A nanobody against an Ig-like SoxY domain-containing protein

The starting design was a 113-residue nanobody that sat mainly against the strands of its target, an Ig-like SoxY domain-containing protein from Hyphomicrobiales. All structures and binding effects described here were computed with a model, not measured.

Target sequence: MLRRMMLRGPMLAAVALAGAAQAAEGMVFGCMPLRAKGEQQIEAYIDGFVPGDYPPSKIESIRVLARFGADVYEFFPEHVKQIELSGGALRIHLLQPLSAGAVAEMRIEGNLAAKKGGEAPMQVWLRNERREARGDVRCTIE

Starting nanobody: QVQLQESGGGLVQPGGSLRLSCAASGTLARINLVGWYRQAPGKERELVASIRLGGSTIYAESVEGRFTISRDNVKNTLYLQMNSLKPEDTAMYYCRDIFGSSWGQGTQVTVSS

Backbone model:
Amino acid sequence: MLRRMMLRGPMLAAVALAGAAQAAEGMVFGCMPLRAKGEQQIEAYIDGFVPGDYPPSKIESIRVLARFGADVYEFFPEHVKQIELSGGALRIHLLQPLSAGAVAEMRIEGNLAAKKGGEAPMQVWLRNERREARGDVRCTIE
Amino acid sequence: QVQLQESGGGLVQPGGSLRLSCAASGTLARINLVGWYRQAPGKERELVASIRLGGSTIYAESVEGRFTISRDNVKNTLYLQMNSLKPEDTAMYYCRDIFGSSWGQGTQVTVSS
């Protein structure tokens, strides 16, 4: 888990300049599967780090653990291609290289809650060479 | 890195109850997503319950309504209350950071008539 320790490291230059302030404390972004009956769905867990105060201006260090049938996919921060956050609208795009040039792709989209601690539904999509699947998660920043 | 230690397993009759505990070696509140898994003999490990820092939970369908996960960030302990136990709940139970990389020794739950 050295990467989790390093997540606080990438901001050291800025944090060092703000060393007398408590602005380096952040919040956690977290998502869990919504229970859906009768449907084939991805079960996805997502976490990330939110520097500063609510409302967030960015989300960093995204990790995803997703289950799709018997398959388990893990996405780490290096798999993040893009994070868009504007006016509470959030879009995350991840690509994980697999063998032989194949990839697993995930997208996470939705709107953050109006206030800290509020739950927000979001949609997730997973695609690989053989199939595509969707799921719903509920996300908070706390 | 916070370490998690399972306890509270045992032998119980069908229909009985058992409460598992998971003690954190440090600050449990630093783990956003934490859960209980189980592994029955000859089967793959499965997630049975999870809880995030804000208190929201999700359960495997096989245990919903019977098991309750909770976390006490003051006592740095995660719990699994298991009610209406069935023989198919027999397994080694583990607690873990959902995004963690290692497993503890687990605690055995055996439900037999």

Numbering runs sequentially along each chain, without an antibody scheme. The binder's L33 (CDR1), L47 (framework), I58 (CDR2), I98 and F99 (CDR3) gathered around target Y45, to which binder S50 (CDR2) made a hydrogen bond. Elsewhere in CDR2, S56 bonded to target E119 and the backbone of T57 to target R138. Each mutant was compared with the parent, the best design up to that point.

On a quick pass, N32→R seemed to hurt predicted binding badly. This CDR1 asparagine had rested against target V28 and hydrogen-bonded to the backbone of F29. The mutant could not be placed reliably, so the cause was uncertain, though a long, charged arginine may have struggled to replace that short-range bond.

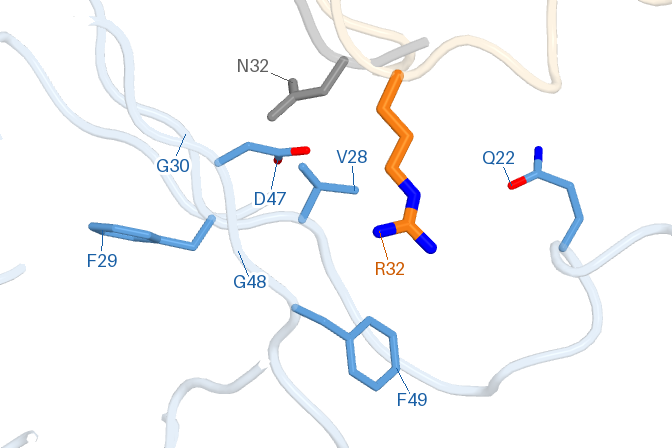
N32→R near target V28, F29 and G30, with the old side chain gray, the new one orange and target residues blue. These views use one predicted model apiece and draw its polar contacts as dashes; the text counts only contacts that most of the models share.

Predicted binding after S50→D was much weaker. The serine had bonded to target Y45, and no dependable pose emerged with aspartate. A charge was plausibly costly among the hydrophobic side chains surrounding that tyrosine.

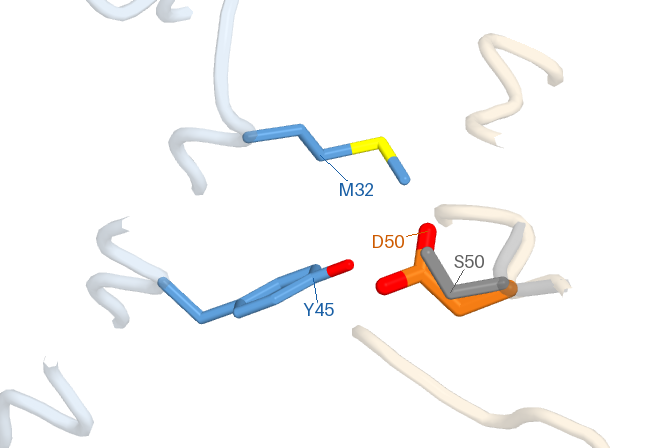
S50→D laid onto the parent's pose, with target M32 and Y45.

The R52→S mutant was a better binder than the parent in the prediction. This CDR2 arginine had lain against target M32 and formed a salt bridge with E142, whereas serine only grazed M32, and the pose shifted. Lost contacts do not explain a gain, but a small, neutral, polar residue may have let the binder settle more comfortably. This mutant became the parent.

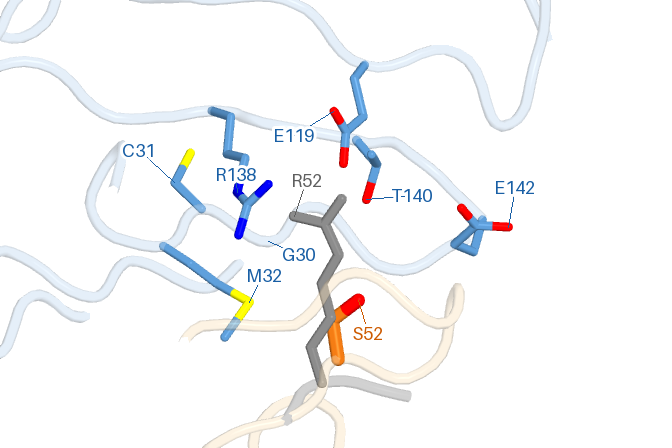
R52→S with target M32, T140 and E142.

Under S50→D together with F99→I, predicted affinity moved sharply downward. Binder S50 had bonded to and leaned on target Y45, while F99 had covered Y45, I46, D47, R63, V64 and L65. The model found no trustworthy pose. Since S50→D had already done similar damage alone, little could be learned about the isoleucine.

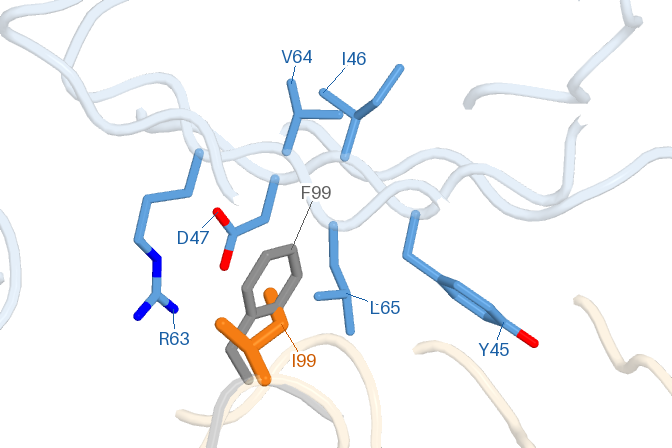
F99→I laid onto the parent's pose, with target Y45, I46, D47, R63, V64 and L65.

With I58→D and S101→T adopted, the target was expected to be held more tightly. Binder I58 had touched target P33 and R35. Aspartate kept those contacts, added a salt bridge to R35 and hydrogen-bonded to Y45, while binder S50 lost its own bond to Y45. Neither serine nor threonine at CDR3 position 101 touched the target consistently. The charge pairing was the likelier explanation, but the edits were not tested separately. Both were carried forward.

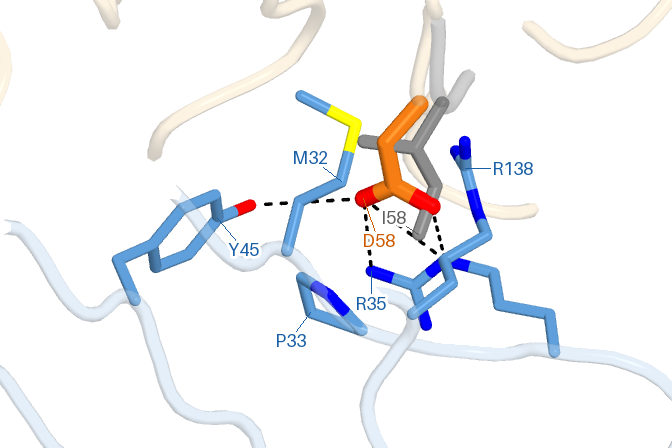
I58→D with target P33, R35 and Y45.

For the Y59→A mutant, predicted binding persisted about unchanged. This CDR2 tyrosine had made a backbone hydrogen bond to target R35, which alanine only brushed. Neither the ring nor that bond appeared to matter much, and the parent was kept.

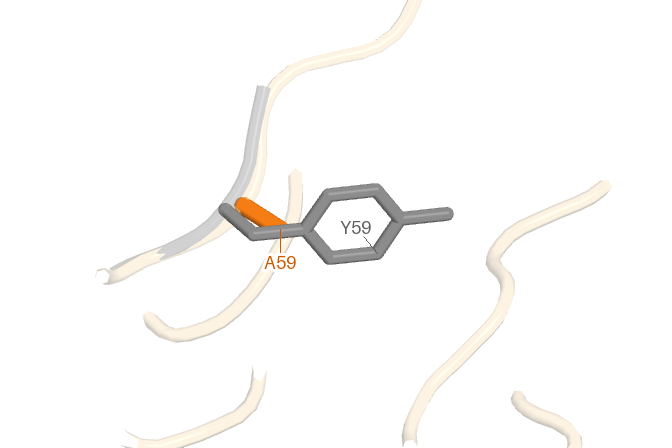
Y59→A, with no target residue close enough to draw.

At first pass, F99→M seemed to hurt modelled binding. Methionine still met target Y45, I46, D47 and R63 and gained a backbone hydrogen bond to R63, but it no longer reached V64 or L65. Binder L33 also lost touch with Y45. A flexible chain probably covered this broad patch less well than a flat ring, so F99 stayed.

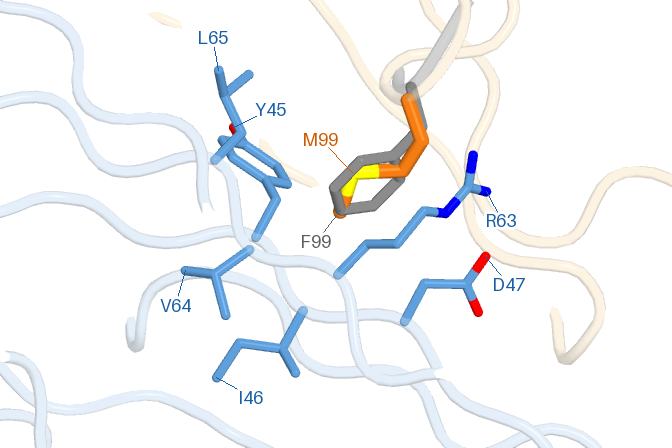
F99→M with target Y45, I46, D47, R63, V64 and L65.

Computed binding after L33→F was stronger. In the parent, the leucine had touched only target Y45, whereas phenylalanine also spread over G30, C31 and M32. Binder S50 regained its bond and close contact with Y45, as D58 gave up its bond there. Glycine leaves a strand's surface exposed, and the larger ring probably filled space that leucine had left open. This mutant became the parent.

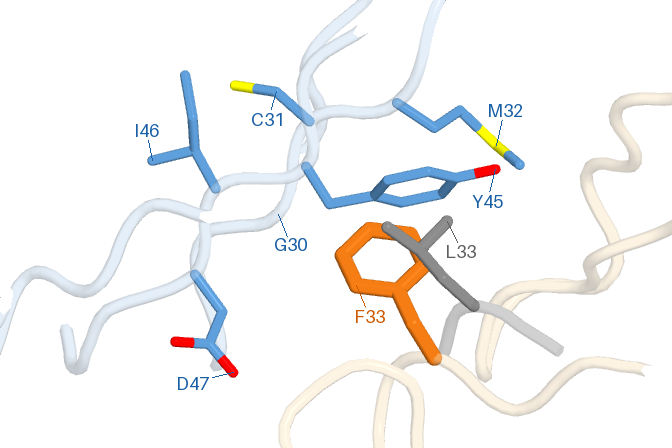
L33→F with target G30, C31, M32 and Y45.

The S52→V mutant was predicted to be a far worse binder than the parent. Serine had grazed target M32, and valine instead grazed V28 and G30. Binder F33 lost G30 and S50 lost Y45, which new contacts from binder N32 to D47 and from D58 to M32 and Y45 did not offset. The branched, nonpolar side chain may have disturbed the seating of its neighbors.

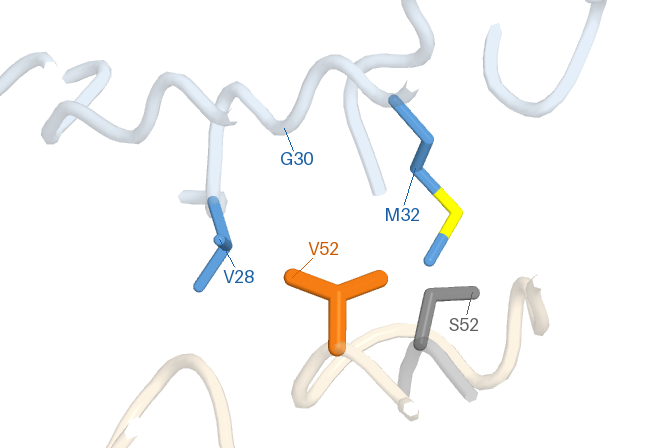
S52→V with target V28, G30 and M32.

Under Y59→R, predicted affinity hardly moved. The backbone bond to target R35 gave way to a glancing contact, and binder D58 slipped off P33. Arginine apparently found no useful partner, and the parent stood.

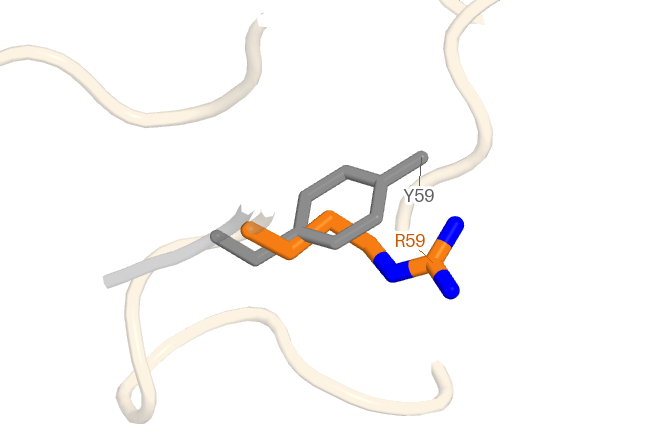
Y59→R, with no target residue near enough to be shown.

Had Y59→H been adopted, the target would have been held about equally tightly, by prediction. Again the bond to target R35 faded and binder D58 left P33. Such different side chains behaving alike suggested that position 59 contributed little to the interface.

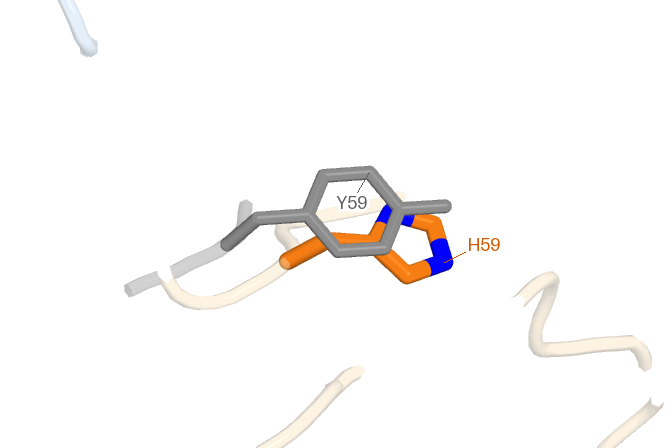
Y59→H, with no target residue within drawing range.

For the mutant combining N32→R and G54→E, modelled binding deteriorated. Arginine kept the asparagine's contact with target V28, added G30 and hydrogen-bonded to T140, so it could be accommodated in this setting. In CDR2, glycine had only skimmed target E142, but glutamate pressed against it, bringing like charges together. Repulsion was a plausible cause, although N32→R had hurt on its own earlier and the blame could not be divided. Neither edit was kept.

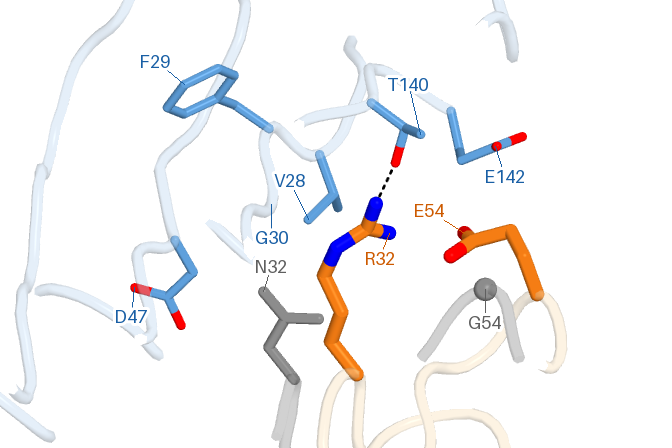
N32→R and G54→E with target V28, G30, T140 and E142.

A quick look at F33→R suggested severe harm to predicted binding. Arginine retained target M32 and Y45 but lost G30 and C31, and the pose shifted. Binder S50 lost Y45 and S56 lost its bond to E119, though D58 bonded to Y45 again. This largely nonpolar patch seemed to suit a ring far better than a charged chain.

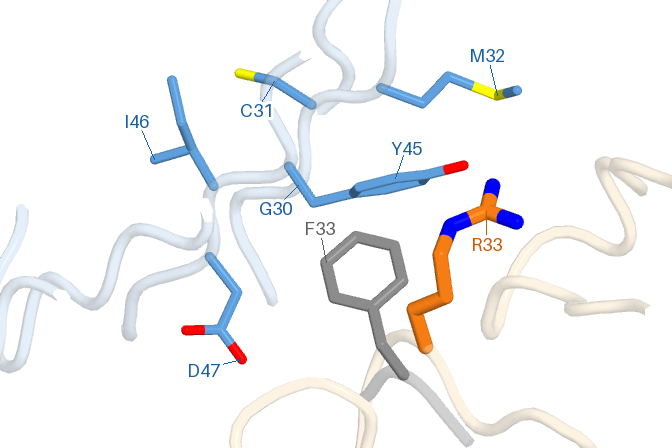
F33→R with target G30, C31, M32 and Y45.

Binding after S52→D was predicted to be weaker. Aspartate lightly touched target M32, as serine had, and also T140. These faint contacts did not explain the loss, though a negative charge may have been unwelcome where arginine had once paired with target E142. Serine stayed.

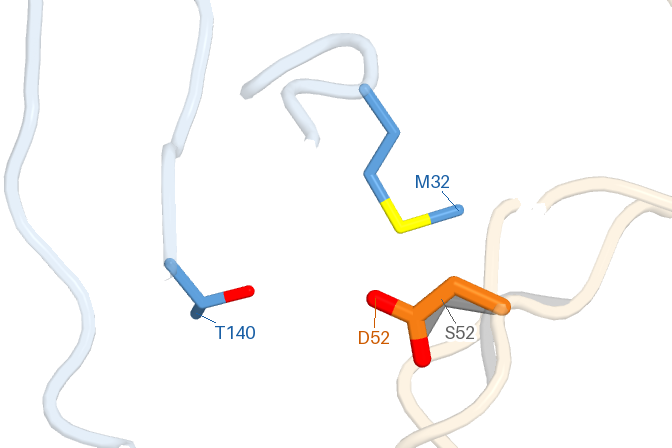
S52→D with target M32 and T140.

In the model, the I98→T mutant was a worse binder than the parent. Both side chains lay against target Y45, and binder D58 even gained contact with M32 and a bond to Y45. The contacts alone did not account for the drop, but smaller, more polar threonine probably made a poorer partner for the ring.

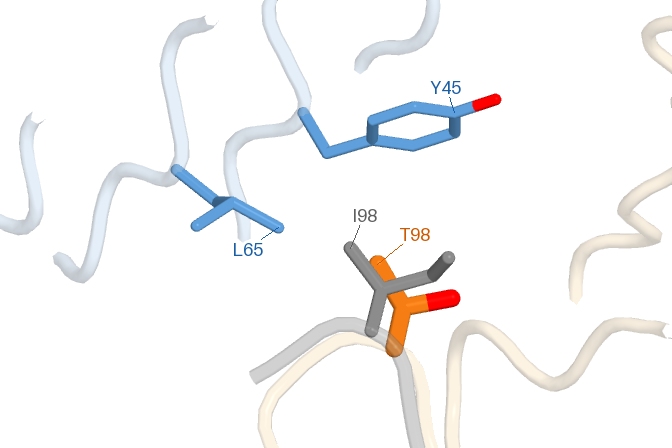
I98→T with target Y45 and L65.

The best design overall carried L33→F, R52→S, I58→D and S101→T. It was predicted to bind far better than the start, with a confidently modelled interface.

Final nanobody: QVQLQESGGGLVQPGGSLRLSCAASGTLARINFVGWYRQAPGKERELVASISLGGSTDYAESVEGRFTISRDNVKNTLYLQMNSLKPEDTAMYYCRDIFGTSWGQGTQVTVSS

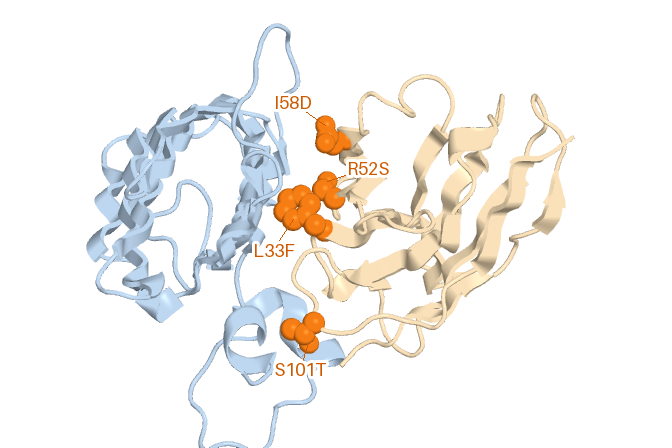
The whole final complex, with the target pale blue, the binder pale orange and side chains that differ from the start as orange spheres.

For this target, the predictions favored a mostly hydrophobic collar around its Y45: binder F33 extending over target G30 to M32, F99 spanning the Y45 and R63 strands, and L47 and I98 alongside, with small, neutral S50 supplying a hydrogen bond. They favored serine at binder position 52 and, less certainly, aspartate at 58 facing target R35. Binder N32 was best left alone, the bonds from S56 to target E119 and from T57 to R138 remained untested supports, and position 59 was tolerant. The predictions argued against arginine at 33, aspartate at 50, arginine, valine or aspartate at 52, threonine at 98, methionine at 99 and, tentatively, an acidic side chain beside target E142.